On the bacterial toxin HigB-2, this nanobody covers a short strand near the N-terminus, the helices that follow it, and part of the C-terminal helix. Every structure and effect described here comes from a computed model of the interface, and none is measured.

Target: MSAGEDKSDAKPLEWVGSSLADLKRLPSAVQRRIGHNLYLVQIDTKPMNAKPLSGFGGASVLEIVEDHGGGTYRAVYTVRFREAVFVLHVFQKKSKKGIKTPKTDVDLIKARLKTASDLYESLYGGEKS

Starting nanobody: QVQLQESGGGLVQAGGSLRLSCAVSGILISFFDMYWYRQAPGKQRELVAIIRSGGKELYADSAKGRFTISRDNTKNTVYLQMDNLKPEDTAVYYCNAQQNMDDYWGQGTQVTVSS

Predicted structure:
Amino acid sequence: MSAGEDKSDAKPLEWVGSSLADLKRLPSAVQRRIGHNLYLVQIDTKPMNAKPLSGFGGASVLEIVEDHGGGTYRAVYTVRFREAVFVLHVFQKKSKKGIKTPKTDVDLIKARLKTASDLYESLYGGEKS
Amino acid sequence: QVQLQESGGGLVQAGGSLRLSCAVSGILISFFDMYWYRQAPGKQRELVAIIRSGGKELYADSAKGRFTISRDNTKNTVYLQMDNLKPEDTAVYYCNAQQNMDDYWGQGTQVTVSS
């Protein structure tokens, strides 16, 4: 494959806060599967196991859901920005918490979305003016 | 193993210039996005500049018009040319290499800008 050019055509990933460190603490199989799904996002493909995150007003904030070894793992990312994919939060969701994302995780995602928006405008906004 | 080693920091008067270097071993910088970050005492680390693996340069607002990121792939070294320095630029400057889920950090180099 012309694999070298695939990287040059894909949107970069930007890891907000501790999201990359958090991913690295997960089982290696989960890391590989989330990594693969994030690559699909980087080339403008929606992974089959991605769904919009409730409470964020539309389809631009999504979560990748990976089940492994009795645990469910989530990687929350946004495609709101043309030039980059921001990974906002990576975590394990306990099954006893029902279908809702815990409030602490939601609050963190909201804060990191603002961080991502500010950073994106700083890096790319000046080019419009 | 992978090593990023910053150099070129120091004390400079406001309005002056410095050129930081980040010598890299263990990876080829042409396959990575290379970043400069800085962190002043008591503040959060902030992004300064990026050079993408394909060569595109991006600058945070604080750096635009004054700082230039560049690289020399044959020396496997990344540079940050800092011109018209201000006391607000005083910080430890860190080099960082990222490729998807791989990241590597240098130890940092101190830049101090006196008024």

Numbering is sequential along each chain, without antibody-specific conventions. All replacements are made in the nanobody, on the template, meaning the best design so far.

## Variant 1

L58F changes a CDR2 leucine resting on target Tyr124. In CDR3, Q99I changes a glutamine with no steady contact, and D103T an aspartate that touches target Leu20 and pairs with Lys24. Does predicted affinity improve?

Result: No, predicted affinity drops sharply, with no reliable placement of the binder. No single replacement can be blamed.

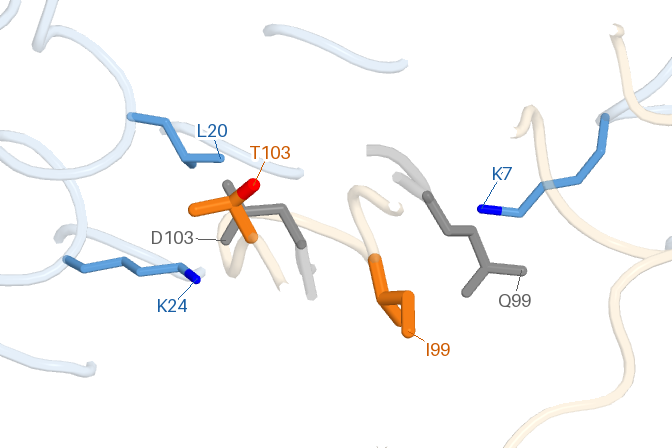
D103T and Q99I on the template's pose near target Lys7, Leu20 and Lys24, with old side chains gray, new ones orange and target residues blue. Throughout, dashed lines are the polar contacts of just the one model drawn; a bond that most other predictions lack is treated as absent in the text.

## Variant 2

R52N changes a CDR2 arginine that touches target Pro12, forms a salt bridge with Glu14 and hydrogen-bonds to Tyr124. K56S changes a CDR2 lysine grazing target Tyr124 and Glu127, and D103N neutralises Lys24's partner. What is the predicted binding outcome?

Result: A large reduction, with no trustworthy pose. Losing the charges behind two salt bridges is a plausible cause.

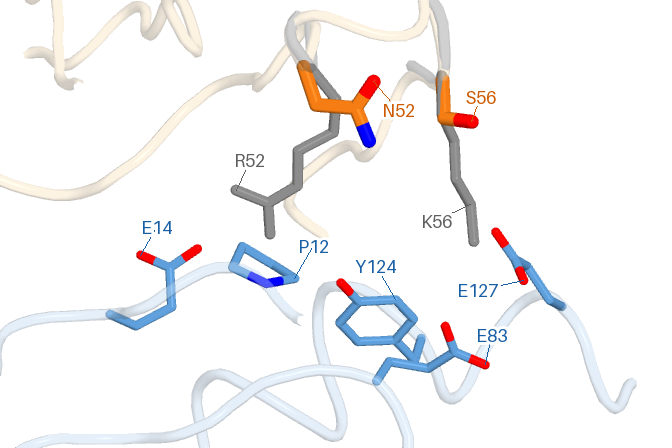
R52N and K56S on the template's pose, with target Pro12, Glu14, Glu83, Tyr124 and Glu127.

## Variant 3

Y35F removes the hydroxyl from a CDR1 tyrosine that hydrogen-bonds to target Glu14. Would you expect this to destabilise the complex?

Result: Yes, the complex is predicted to be strongly destabilised, and its arrangement becomes uncertain. Since the ring remains, the hydrogen bond probably matters.

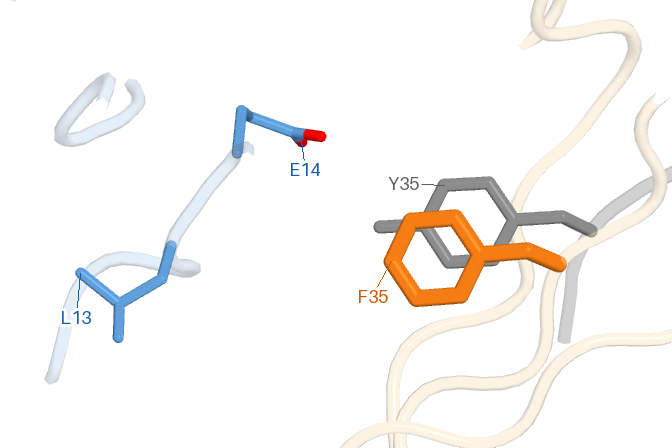
Y35F beside target Leu13 and Glu14.

## Variant 4

L58K puts lysine where CDR2 leucine lies against target Tyr124. Does modelled affinity rise?

Result: No, modelled affinity falls steeply, and no dependable pose emerges. Despite nearby target glutamates, this spot seems to prefer a nonpolar side chain.

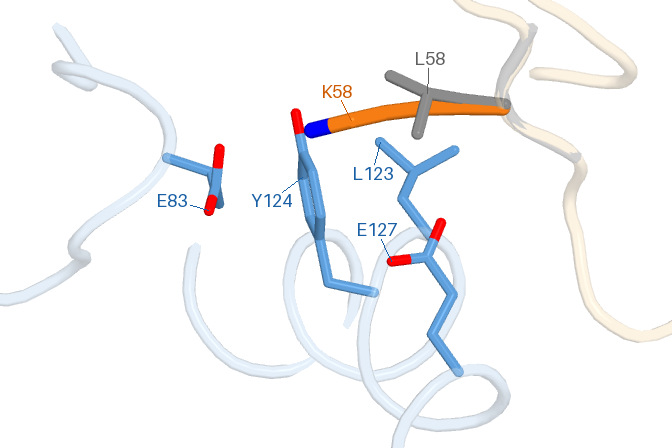
L58K on the template's pose, with target Glu83, Leu123, Tyr124 and Glu127.

## Variant 5

Y35D puts an acid in place of target Glu14's hydrogen-bond partner. K56H alters the lysine at the edge of the interface, and D103E lengthens the acid paired with target Lys24. How does computed binding respond?

Result: With a large reduction and no convincing pose. Asp35 could repel target Glu14, although the other replacements may contribute.

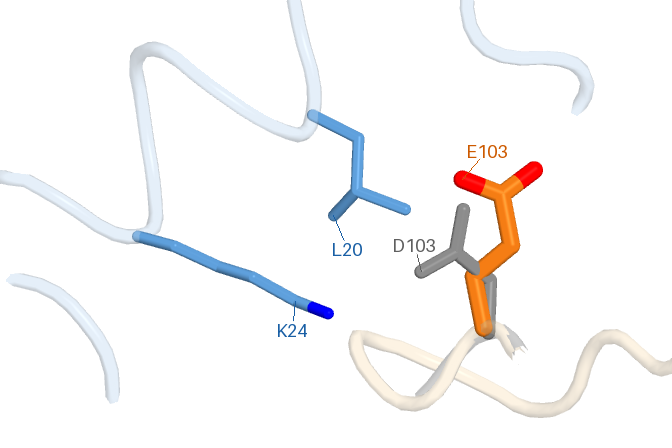
D103E on the template's pose, beside target Leu20 and Lys24.

## Variant 6

D33I makes a CDR1 aspartate hydrophobic where it only brushes target Pro12. Is the complex likely to lose stability?

Result: Yes, predicted stability drops greatly, and the binder cannot be placed reliably. So faint a contact does not explain the loss.

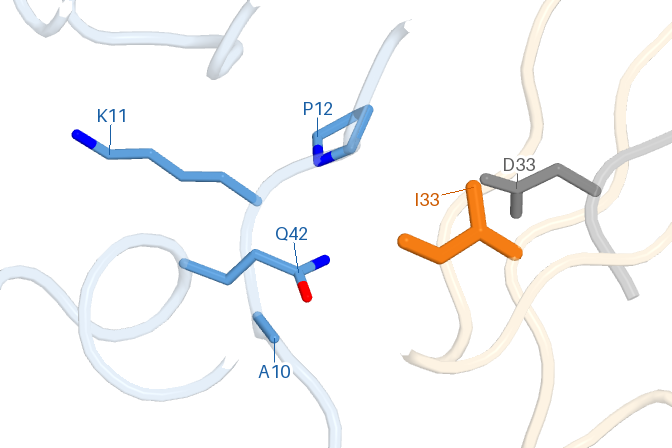
D33I near target Ala10, Lys11, Pro12 and Gln42.

## Variant 7

Y35V substitutes a short, branched side chain for the tyrosine bonded to target Glu14. Does expected affinity improve?

Result: No, expected affinity is far lower, with no settled pose. Like phenylalanine and aspartate, valine lacks the hydroxyl that Glu14 apparently needs.

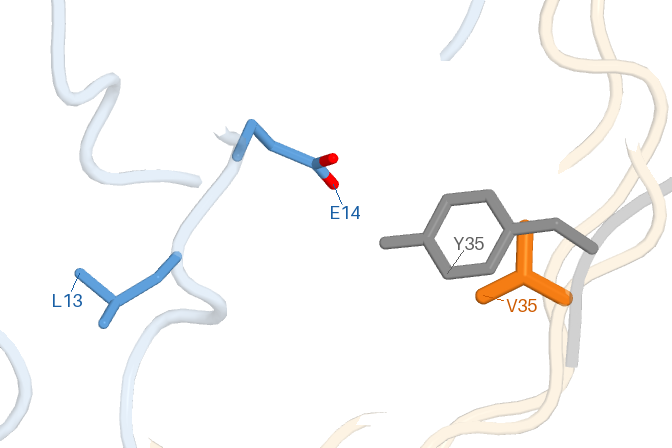
Y35V beside target Leu13 and Glu14.

## Variant 8

N100G removes the side chain of a CDR3 asparagine that grazes target Trp15. What happens to predicted binding?

Result: An improvement, and this variant becomes the template. Gly100 makes a backbone hydrogen bond to target Trp15, and binder Met101 gains contact with target Gln31. Glycine's small size and flexibility may let the loop settle against the strand.

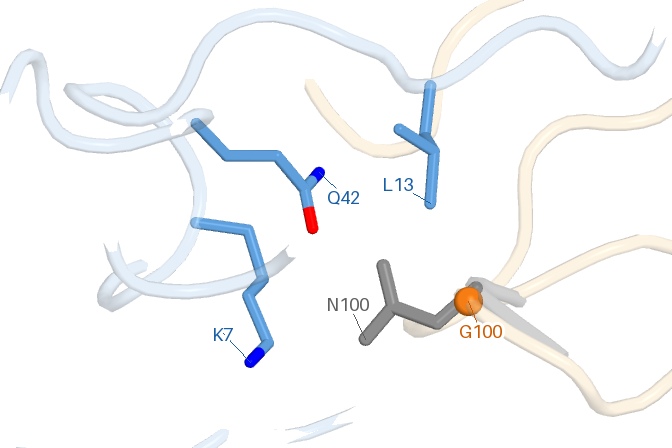
N100G with target Lys7, Leu13 and Gln42.

## Variant 9

I50D introduces an acid where CDR2 isoleucine presses against target Leu123. Would you expect a less stable complex?

Result: Yes, the modelled complex is much less stable, and its pose is unresolved. Burying a charge against leucine, near target Glu14, is probably costly.

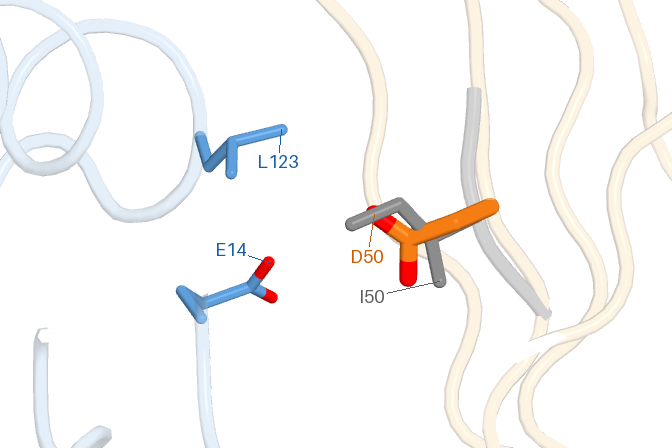
I50D on the template's pose, with target Glu14 and Leu123.

## Variant 10

F31I changes a CDR1 phenylalanine that has no persistent target contact. Does computed affinity increase?

Result: Yes, computed affinity increases, and F31I joins the template. Ile31 makes no steady contact either, so the contacts leave the gain unexplained.

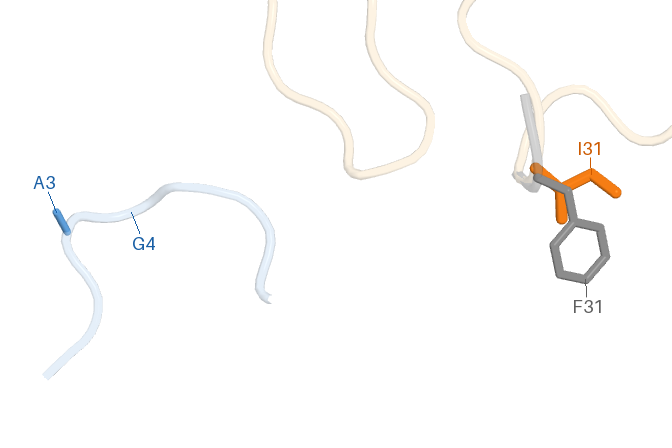
F31I near target Ala3 and Gly4.

## Variant 11

D103I makes the CDR3 aspartate nonpolar. In the current template it touches target Leu20. What is the modelled effect on binding?

Result: A large reduction, with no credible pose. Isoleucine might seem to suit leucine, but an acid may fit better with target Lys24 nearby. Threonine, asparagine and glutamate also appeared here in losing variants, though never alone.

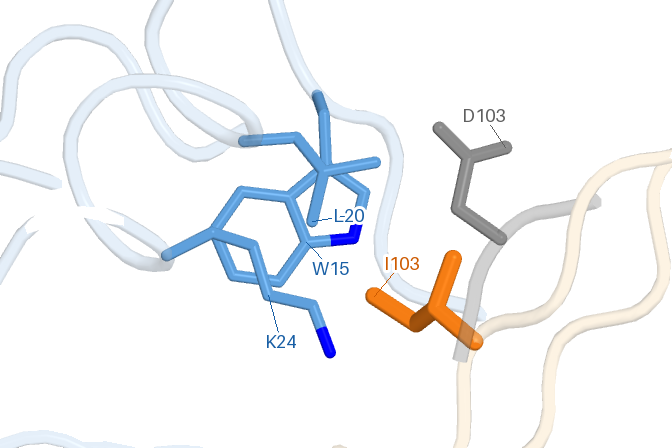
D103I with target Trp15, Leu20 and Lys24.

## Variant 12

L28S changes a CDR1 leucine with no steady contact, and K56R the lysine now brushing target Glu83 and Tyr124. M101I changes a CDR3 methionine that touches target Trp15, Leu20, Leu23 and Gln31 and makes a backbone hydrogen bond to Lys24. Is the complex likely to be destabilised?

Result: No, it is predicted to be stabilised, and all three enter the template. Arg56 forms salt bridges with target Glu83 and Glu127 and lies against Tyr124. Ile101 keeps methionine's contacts except Leu20, while Ser28 makes no lasting ones. Arginine's broad, charged tip plausibly helps, but its contribution is not isolated.

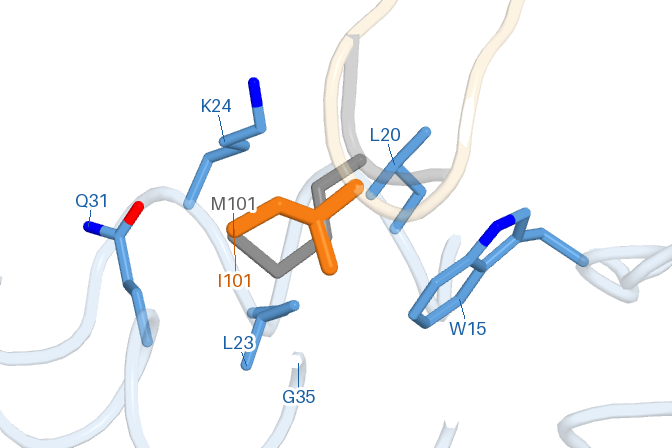
M101I among target Trp15, Leu20, Leu23, Lys24, Gln31 and Gly35.

## Variant 13

F32W in CDR1 and G54R in CDR2 enlarge residues without steady target contacts. Q98L changes a CDR3 glutamine that skims target Leu13 and Trp15. Does predicted affinity improve?

Result: No, predicted affinity drops heavily, and the binder shifts. Trp32 meets target Gly17, Arg54 touches Ser122 and hydrogen-bonds to its backbone, and Leu98 has no steady partner. Binder Tyr35 and Leu47 lose their packing against target Glu14 and Leu119 respectively, which the new contacts apparently cannot offset.

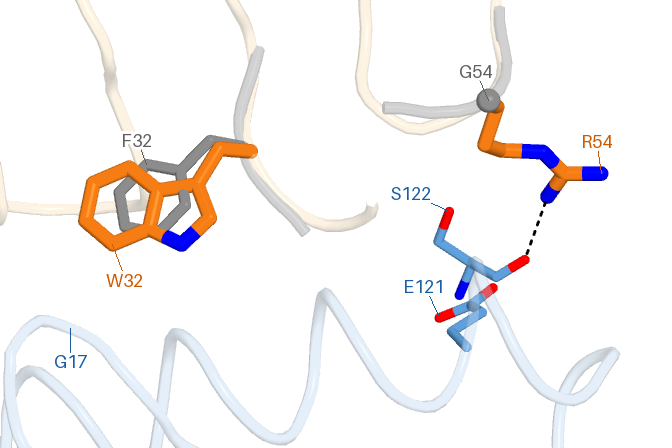
G54R and F32W with target Gly17, Glu121 and Ser122, the old binder laid onto the new pose.

## Variant 14

F32W is now made alone, at a CDR1 position with no regular target contact. What is the expected binding outcome?

Result: An improvement, so the template takes Trp32. It has no steady target contact, leaving the reason unclear. The previous loss therefore probably involved G54R, Q98L or both.

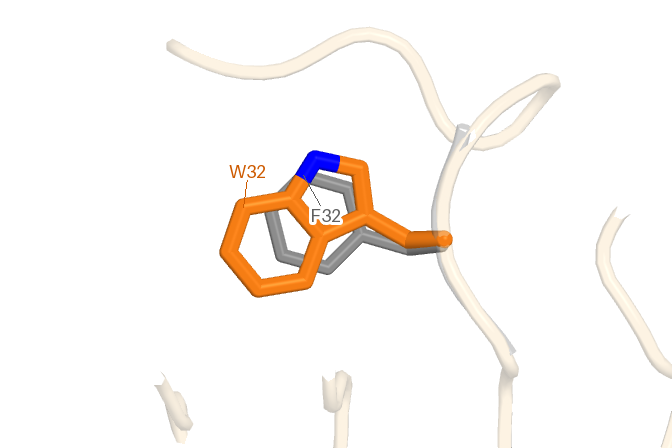
F32W, with no target residue close enough to be drawn.

## Variant 15

G100T adds a branched side chain to the CDR3 glycine whose backbone bonds to target Trp15. Would you expect this to destabilise the complex?

Result: Yes, the complex is predicted to be less stable. Thr100 keeps the hydrogen bond and adds contact with target Gly35. Since glycine also outperforms asparagine, a side chain here may crowd or constrain the loop.

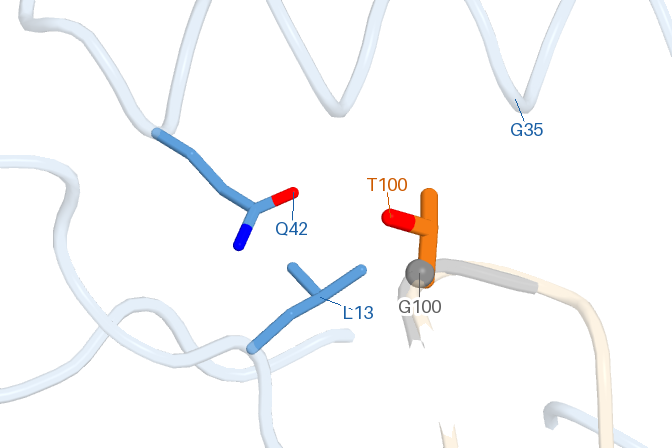
G100T with target Leu13, Gly35 and Gln42.

## Variant 16

G54R and E57Q change CDR2 residues lacking steady contacts, while Q98L again replaces the glutamine skimming target Leu13 and Trp15. Does modelled affinity rise?

Result: No, modelled affinity falls sharply, with no reliable pose. G54R and Q98L again accompany a loss, but neither is tested alone.

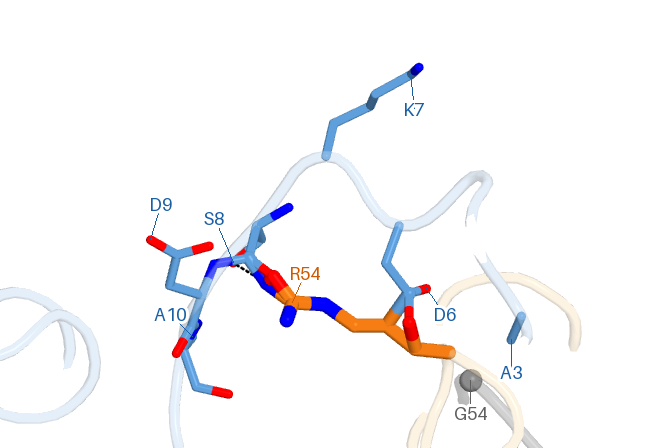
G54R near target Ala3, Asp6, Lys7, Ser8, Asp9 and Ala10.

## The best design

Variant 14 is best overall, carrying L28S, F31I, F32W, K56R, N100G and M101I. It has a confidently modelled interface and is predicted to bind far better than the starting nanobody.

Final nanobody: QVQLQESGGGLVQAGGSLRLSCAVSGISISIWDMYWYRQAPGKQRELVAIIRSGGRELYADSAKGRFTISRDNTKNTVYLQMDNLKPEDTAVYYCNAQQGIDDYWGQGTQVTVSS

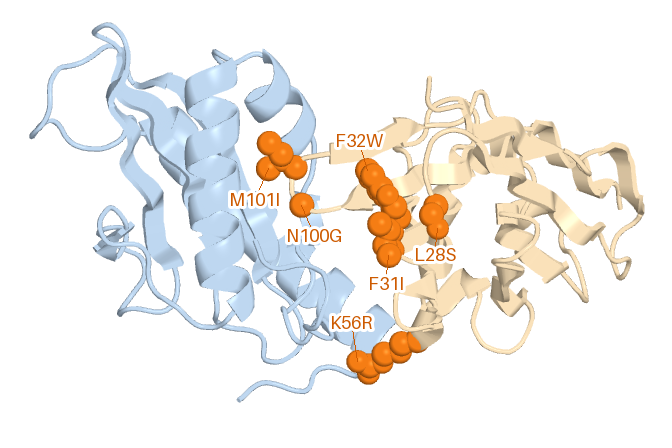
The final complex, with the target pale blue, the binder pale orange and side chains that differ from the start as orange spheres.

## What this target wants

Around target Glu14, the predictions favor a hydrogen-bonding tyrosine at binder position 35 and a positively charged arginine at 52. The target's Leu119, Leu123 and Tyr124 suit the nonpolar Leu47, Ile50 and Leu58. Nearby, binder Arg56 pairs with target Glu83, and framework Asp61 and Lys64 hydrogen-bond to target Ser122.

In CDR3, the predictions favor glycine at 100 beside target Trp15, a hydrophobic residue at 101 against Trp15 and Leu23, and aspartates at 102 and 103, which meet target Lys24 and Leu20 respectively. They also favor Ile31 and Trp32 in CDR1, for reasons the contacts do not reveal.

They argue against losing Tyr35's hydroxyl, putting aspartate at 50 or lysine at 58, placing isoleucine at 33 or 103, adding bulk at 100, and combining G54R with Q98L.